A tryptophan on a loop, close to a run of strand residues, is the most distinctive feature of this binding site. The target is an M24 family metallopeptidase from Dorea, possibly just one domain of it, and the binder is a 66-residue minibinder.

Target sequence: MGGEKYGLNISMTRMVYFVPVPEEIKGRMQKTQKIFAAMQNLMKDGMSYQAYFRKVQELYAKEGCPEEWKMHHQGGPTGYGCREFTVTPETKGVIKKNQAYAWNPTIAGTKCEETTFLTDKGVGIFTRTKAWPCTVIETEYGSCSVADILYIKNE

Starting binder: MEESEFDAVLFEDDDVRARIWRFEDGALMVDLNFRRDDDDDLEDIQREVRRELREMKREFREARRR

Backbone model:
Amino acid sequence: MGGEKYGLNISMTRMVYFVPVPEEIKGRMQKTQKIFAAMQNLMKDGMSYQAYFRKVQELYAKEGCPEEWKMHHQGGPTGYGCREFTVTPETKGVIKKNQAYAWNPTIAGTKCEETTFLTDKGVGIFTRTKAWPCTVIETEYGSCSVADILYIKNE
Amino acid sequence: MEESEFDAVLFEDDDVRARIWRFEDGALMVDLNFRRDDDDDLEDIQREVRRELREMKREFREARRR
């Protein structure tokens, strides 16, 4: 059975405010961005999803939010023309080089999601553009450019 | 705010679906799902999303005046 060839399934999240962003939300978003950045830099070919998920739980705890990973799924692999699955603490399998992922860490009211690709040279971000505000987040595992909250000022 | 439910589909075509989660204080979370079939400029897609959001903002402001 042949369907048409389709491009890569892309998932991403963008946050928008029509009013000034509250300081509390800015603080939560910085934490969510740090978790996201670390998640990208922790990916290794052959790393089990279970080991990866344990690291994700540690990232949440380090940001003072040890229970927030329970409030939303954390994402998982995505592919061409195929439905993907979300990774849980019980998910079997391993992270693979040349596989795309859409990780989406969430702390109440904030979410970071990009579609990224693990290569021999590290992680590439398919969803990075100049059309959205971005910032570079530094973590102990490395850095990553992440999307910022867009404030659309009303004139 | 209820994170488990989305408000609406902002727009949808063969390539793009944008879903909106509206929060009380004028905040939105936009989840984008789309298929990238070729080397089309991802920036054009995000620019279109920003244009739609500006239109939504105008409607938001008008509704608030009432």

Every structure and outcome here comes from a computer prediction of the interface, and none from a laboratory measurement. Mutations are always in the binder. Each round modifies the running best and is compared with it, beginning with the starting design, which the prediction cannot place on the target with confidence.

## Round 1: Loop and helix

What happens with R36L in a binder loop and M56L in its helix?

Result: The predicted effect is positive, and this becomes the running best. A binding pose emerges in which L36 forms a backbone hydrogen bond with target L8 and rests against target I10 and F126, while L56 meets target F18. Both leucines find hydrophobic partners, though their separate contributions are unknown.

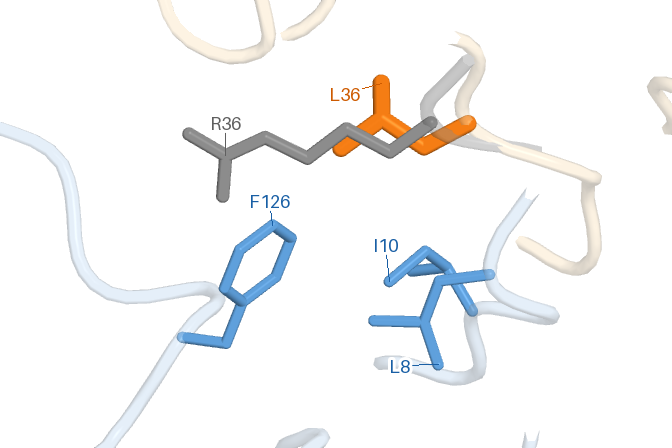
R36L beside target L8, I10 and F126, with the old side chain in gray, the new one in orange and target residues in blue. Each close-up shows one of several predicted models, with close polar atoms joined by dashes; the text goes by what most predictions agree on, which may be fewer bonds.

## Round 2: Arginine to lysine

Does R35K, in the same loop, make a difference?

Result: The predicted effect is neutral, so R35 stays. Arginine lies against target G7, whereas lysine hydrogen-bonds to the backbone of target K5 and touches N9. The charge is preserved, and the two sets of contacts seem comparable.

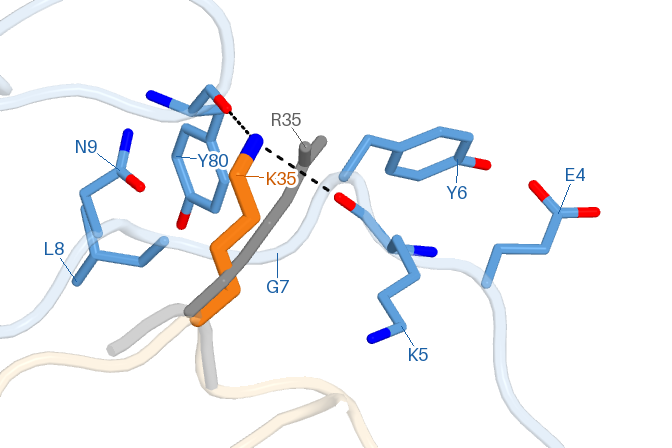
R35K with target K5, G7, N9 and their neighbors.

## Round 3: Tyrosines and alanines

How does the binder fare with F34Y in its third strand, L36Y and D37A in the loop, and E43A in the helix?

Result: The predicted effect is negative, and the set is dropped. No reliable pose remains. Previously, F34 and L36 sat against target I10, D37 grazed target G7, and E43 hydrogen-bonded to the backbone of target K130 and A131. Alanine cannot make those side-chain bonds, but any of the mutations could contribute.

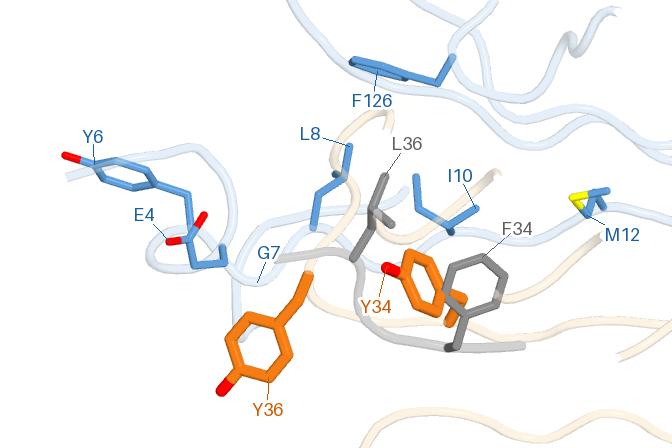
F34Y and L36Y near target L8, I10, M12 and F126.

## Round 4: Leucine to phenylalanine

What does L53F do in the helix?

Result: Its predicted effect is negative, so L53 remains. Leucine nestles among target V16, W132 and I152, but with phenylalanine the pose becomes uncertain. The ring is just as suited to oily surroundings, which suggests that its size or rigid shape is the problem.

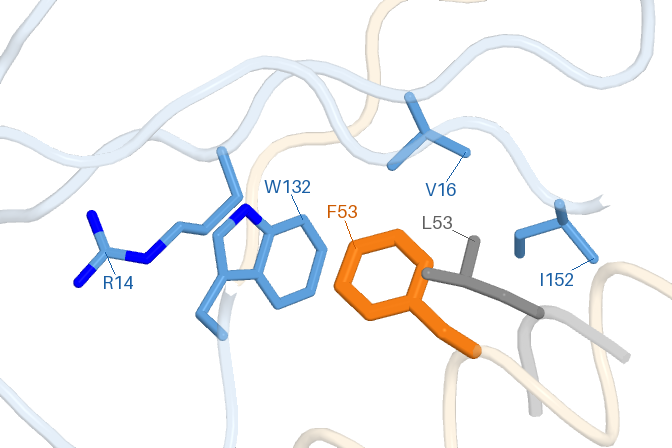
L53F laid onto the earlier pose, with target R14, V16, W132 and I152.

## Round 5: Glutamate to isoleucine

What follows from E43I alone, near the start of the helix?

Result: The predicted effect is negative, and E43 is retained. Glutamate lies along target T129 and K130 and bonds to the backbone of K130 and A131. Isoleucine has no side-chain hydrogen bond acceptor to offer that loop, a likely reason the variant cannot be confidently placed.

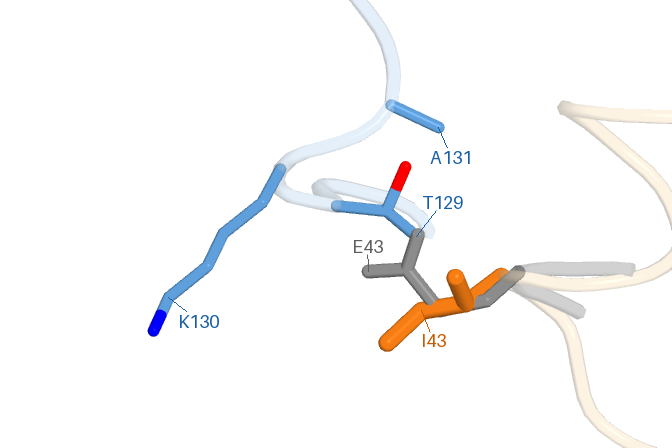
E43I beside target T129, K130 and A131.

## Round 6: Aspartate to histidine

How does D31H, in the third strand, change things?

Result: Here the predicted effect is positive, and H31 is carried forward. Aspartate hydrogen-bonded to target T13 and formed a salt bridge with K111, but it also sat near the negative E113. Histidine only brushes target S11, M12, T13 and E113, while binder N33 gains a bond to the target I10 backbone. Relief from charge repulsion may outweigh the lost salt bridge.

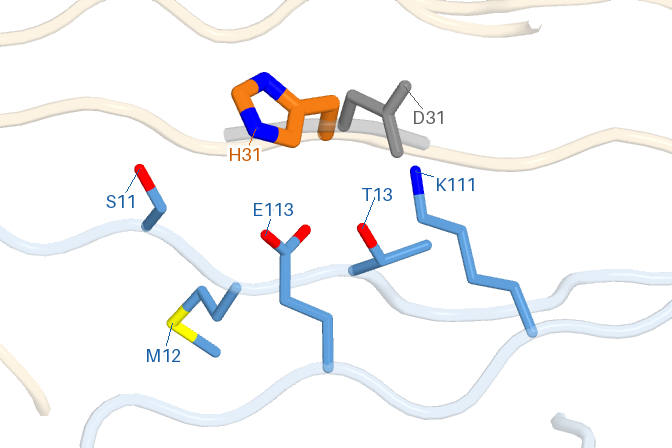
D31H among target S11, M12, T13, K111 and E113.

## Round 7: Loops and third strand

What comes of E2L and D25V in loops, together with L28Q and M29G in the third strand?

Result: The predicted effect is strongly negative, and none is kept. The pose can no longer be trusted. E2 and D25 had little or no contact, but L28 lay against target V16 and F18, and M29 against target T13, T110 and K111. Glutamine adds polarity, and glycine removes a side chain and tends to loosen strands, making these the likelier causes.

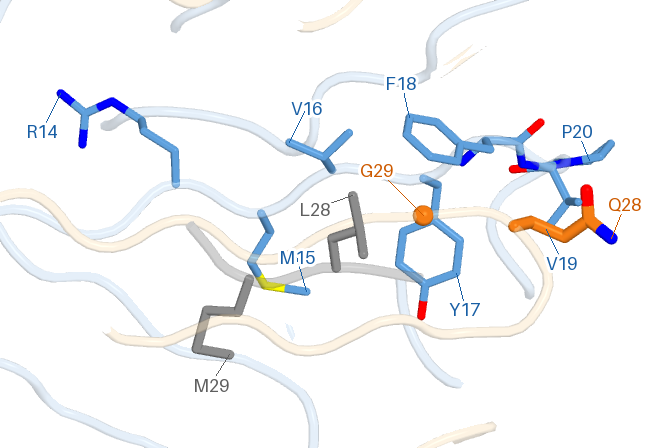
L28Q and M29G laid onto the earlier pose, along target R14 through P20.

## Round 8: Across the fold

What if E24N in the second strand joins L36F in the loop and V49A and L53I in the helix?

Result: A negative effect is predicted, leaving the running best unchanged. The binder shifts. I53 meets target M12, T129 and W132 instead of V16, W132 and I152, and A49 skims target I10 and M12 where valine skimmed W132. Binder L28, L42 and E43 lose packing, while M29 and I45 gain some. Positions 24 and 36 behave much as before, so the reshaped helix face may be responsible.

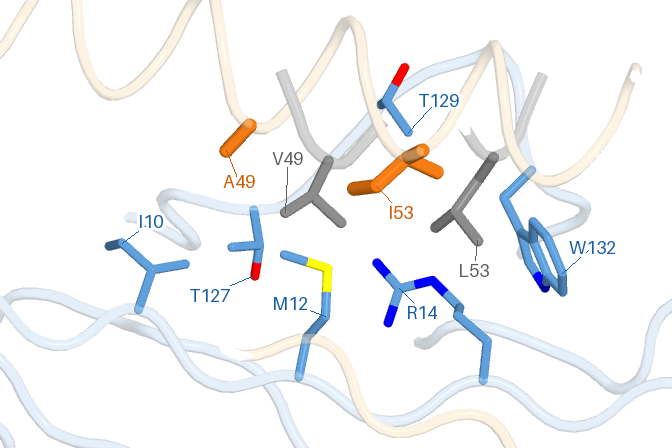
L53I and V49A near target I10, M12, T129 and W132, with the old binder laid onto the new pose.

## Round 9: Aspartate to threonine

Does the loop mutation D37T matter?

Result: The predicted effect is positive, and T37 joins the running best. Its own contacts do not explain this, since aspartate grazed target Y6 and threonine has no steady partner. The benefit may be indirect: binder H31 gains hydrogen bonds to target S11 and E113, and binder L42 reaches target F126, although binder N33 loses its bond to S11.

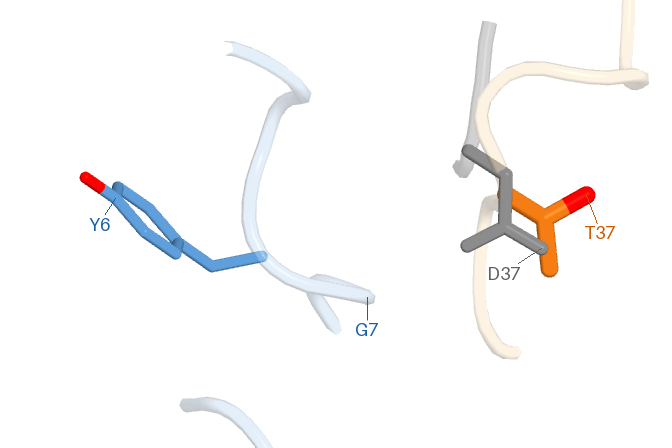
D37T near target Y6 and G7.

## Round 10: Lysine to isoleucine

What does K57I bring to the helix?

Result: It has a large negative predicted effect, so K57 stays. Lysine lies against target F18 and I152 and hydrogen-bonds to the backbone of both. Isoleucine offers hydrocarbon but lacks the reach and the amino tip, which probably explains why the pose becomes unreliable.

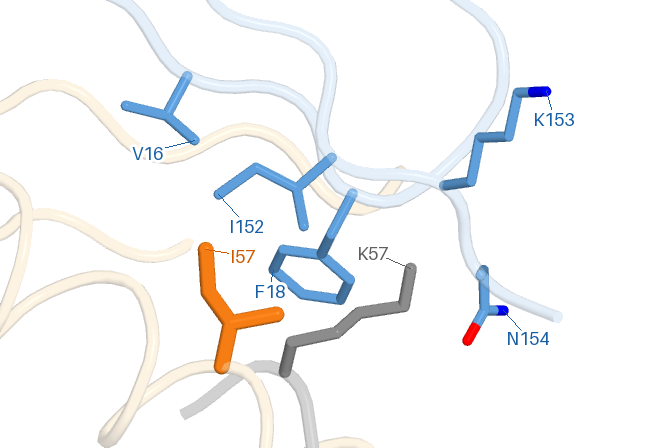
K57I with target V16, F18, I152, K153 and N154.

## Round 11: Strand and helix

How do V30Q in the third strand and L56V in the helix work together?

Result: Their predicted effect is strongly negative, and both are discarded. No dependable pose is found. V30 paired with the backbone of target R14, and L56 touched target F18. Glutamine may support the strand less well, and valine is shorter than leucine and less suited to helices. The two effects cannot be separated.

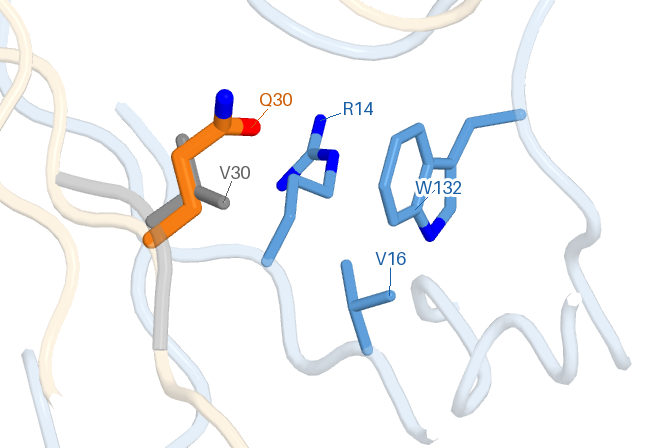
V30Q near target R14, V16 and W132.

## Round 12: Asparagine to glutamate

What is the consequence of N33E in the third strand?

Result: The predicted effect is sharply negative, and N33 is kept. Asparagine hydrogen-bonds to the backbone of target I10, whereas glutamate merely brushes I10 and S11. Binder H31 also loses its bond to target S11. A short, neutral amide that can both donate and accept hydrogen bonds seems to fit better than a longer acid.

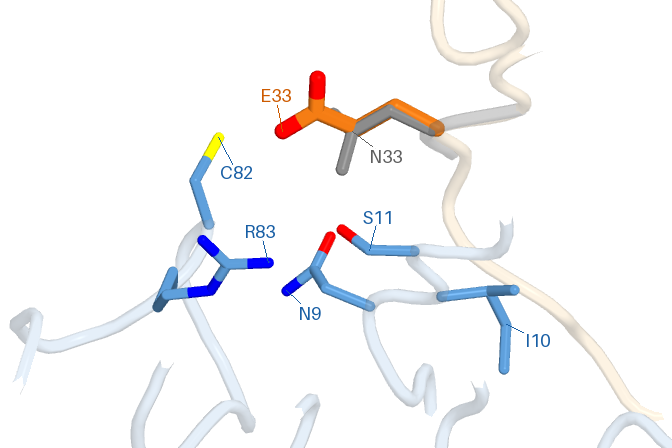
N33E beside target N9, I10, S11, C82 and R83.

## Round 13: Along the helix

How does the helix respond to E43H and R50I?

Result: For this pair the predicted effect is negative, and neither is adopted. H43 still lies along target T129, K130 and A131, and I50 still touches target W132 and L150. However, the bonds from E43 to the K130 and A131 backbone and from R50 to the A131 backbone disappear. Packing alone appears insufficient at this target loop.

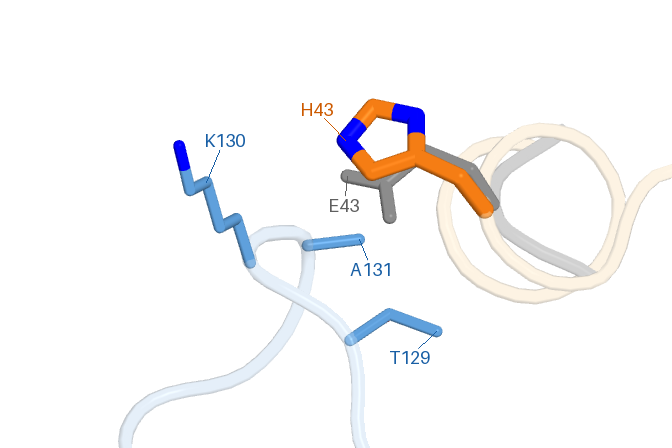
E43H against target T129, K130 and A131.

## Round 14: Third strand and late helix

What happens when G26Q and A27I in the third strand accompany R54L and K57N in the helix?

Result: The predicted effect is strongly negative, so the running best stands. Q26 touches target Y17 and V19 but lacks glycine's backbone pairing with F18. N57 still contacts target F18 and I152 without lysine's bonds to their backbones. I27 keeps alanine's contact with target Y17, and L54 adds only a glancing one with I152. The lost hydrogen bonds plausibly outweigh the added packing.

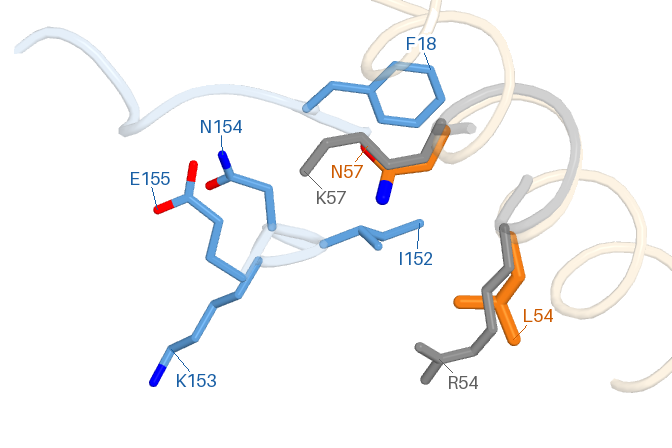
K57N and R54L near target F18, I152, K153, N154 and E155.

## Round 15: Loops and helix

What do the loop mutations E2F, L36Q and D38P do alongside Q46I in the helix?

Result: Together they have a positive predicted effect, and all are carried forward. Previously unengaged positions find partners: F2 meets target I25 and G109, and P38 meets target I10. Q36 turns to target Y6, leaving leucine's contacts behind. I46 gives up glutamine's hydrogen bonds to target R14, T127 and T129, but extends its packing from M12 and T129 to A131 and W132. Binder N33 now bonds to target N9 and S11, while H31 loses its bonds. Broader hydrophobic contact may explain the gain, though no mutation is tested alone.

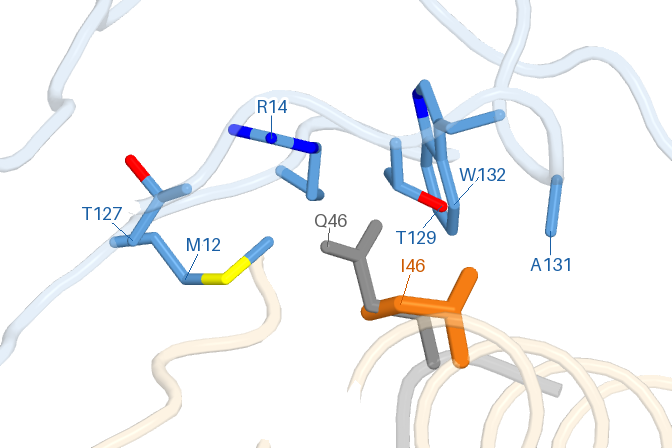
Q46I among target M12, R14, T127, T129, A131 and W132.

## Round 16: Methionine and valine

Do T37M in the loop and I46V in the helix alter the outlook?

Result: The predicted effect is negligible, and the running best is unchanged. Methionine touches target F126, as T37 now does. Valine loses target M12 but keeps T129, A131 and W132, so a smaller hydrophobic residue seems tolerable, at least in this pairing.

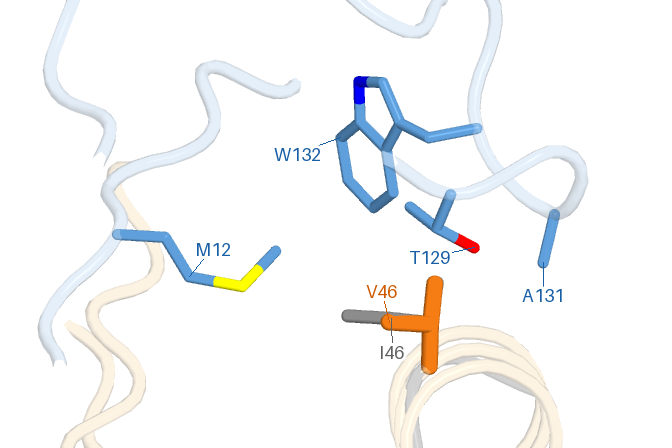
I46V with target M12, T129, A131 and W132.

## Round 17: Asparagine and valine

What about I46N with L56V, both in the helix?

Result: A large negative effect is predicted, and both are dropped. Confidence in the pose vanishes. Asparagine may be too short for glutamine's earlier bonds and too polar for isoleucine's place beside target M12 and W132. Yet L56V, which shortens the side chain facing target F18, also featured in round 11, so either could be responsible.

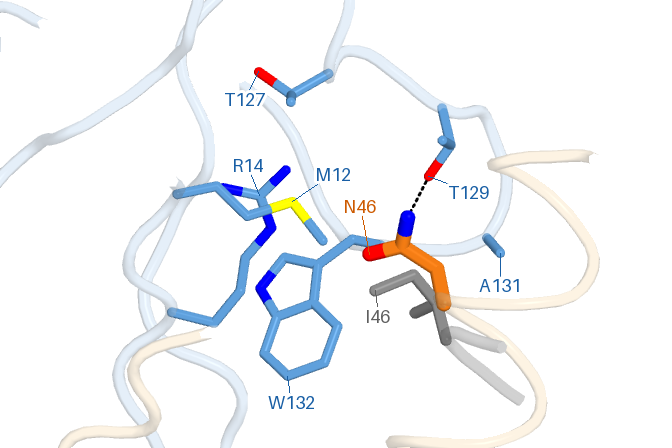
I46N near target M12, R14, T127, T129, A131 and W132.

## Round 18: Leucine to valine

How does L28V play out in the third strand?

Result: The predicted effect is negative, so L28 remains. Valine keeps the backbone pairing with target V16 and still touches V16 and F18. Elsewhere, binder F34 loses target M12, E43 loses a bond to target T129, and L53 loses target V16, despite new contacts around the binder's loop. The shorter side chain may subtly reseat the binder.

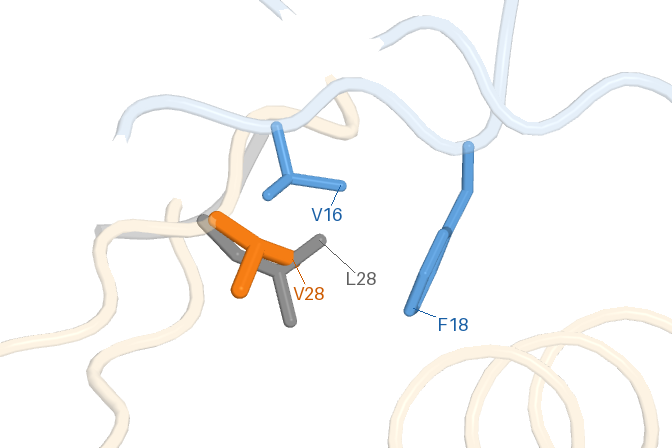
L28V against target V16 and F18.

## Round 19: Charges and a valine

What results from D25K in a loop, L28V and H31D in the third strand, and R61E in the helix?

Result: The predicted effect is negative, and the set is not kept. D31 restores the bond to target T13 and the salt bridge with K111, but also the like-charge encounter with E113. V28 no longer packs against target V16, and positions 25 and 61 make only faint contact before and after. This agrees with rounds 6 and 18, without isolating a cause.

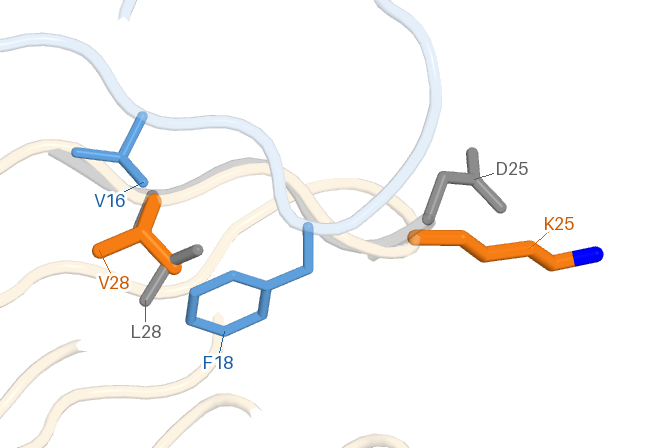
L28V and D25K, with target V16 and F18.

## The overall best

The design from round 15 is the overall best. It carries E2F, D31H, R36Q, D37T, D38P, Q46I and M56L, and has a confidently predicted interface that is far better than the start's.

Final binder: MFESEFDAVLFEDDDVRARIWRFEDGALMVHLNFRQTPDDDLEDIIREVRRELRELKREFREARRR

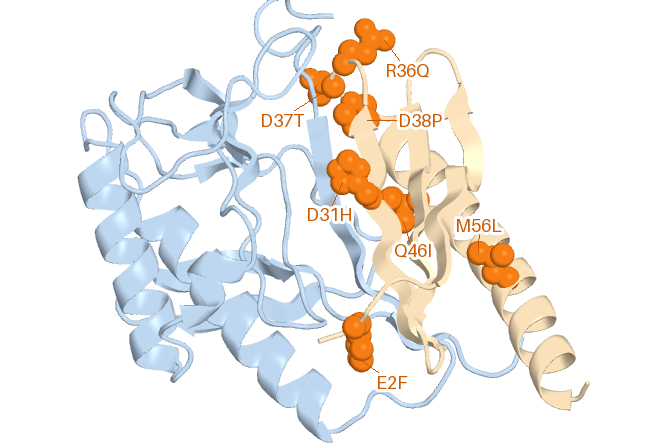
The whole final complex, with the target in pale blue, the binder in pale orange and side chains that differ from the start as orange spheres.

## What this target wants

The predictions favor a binder strand that pairs with the target's backbone: binder G26, L28, V30, L32 and F34 bond to target F18, V16, R14, M12 and I10, respectively. Along it, leucine is preferred to valine at 28, asparagine to glutamate at 33, and histidine to aspartate at 31, near target E113.

They also favor a helix with well-fitted hydrophobic side chains. Isoleucine, or possibly valine, at 46 and leucine at 53 lie against target W132, while L56 and F60 cover target F18. Binder F2 and P38 add peripheral packing, although their individual value is untested.

Around that core, the favored side chains are long and polar enough to bond to the target's backbone: E43 and R50 at the loop holding target K130 and A131, and K57 at target F18 and I152. The predictions argue against replacing E43 or K57 with a purely hydrophobic residue, putting an aromatic ring at 53, or placing acids at 31 and 33. With less certainty, they also discourage shortening L56 or disturbing the strand's backbone pairing.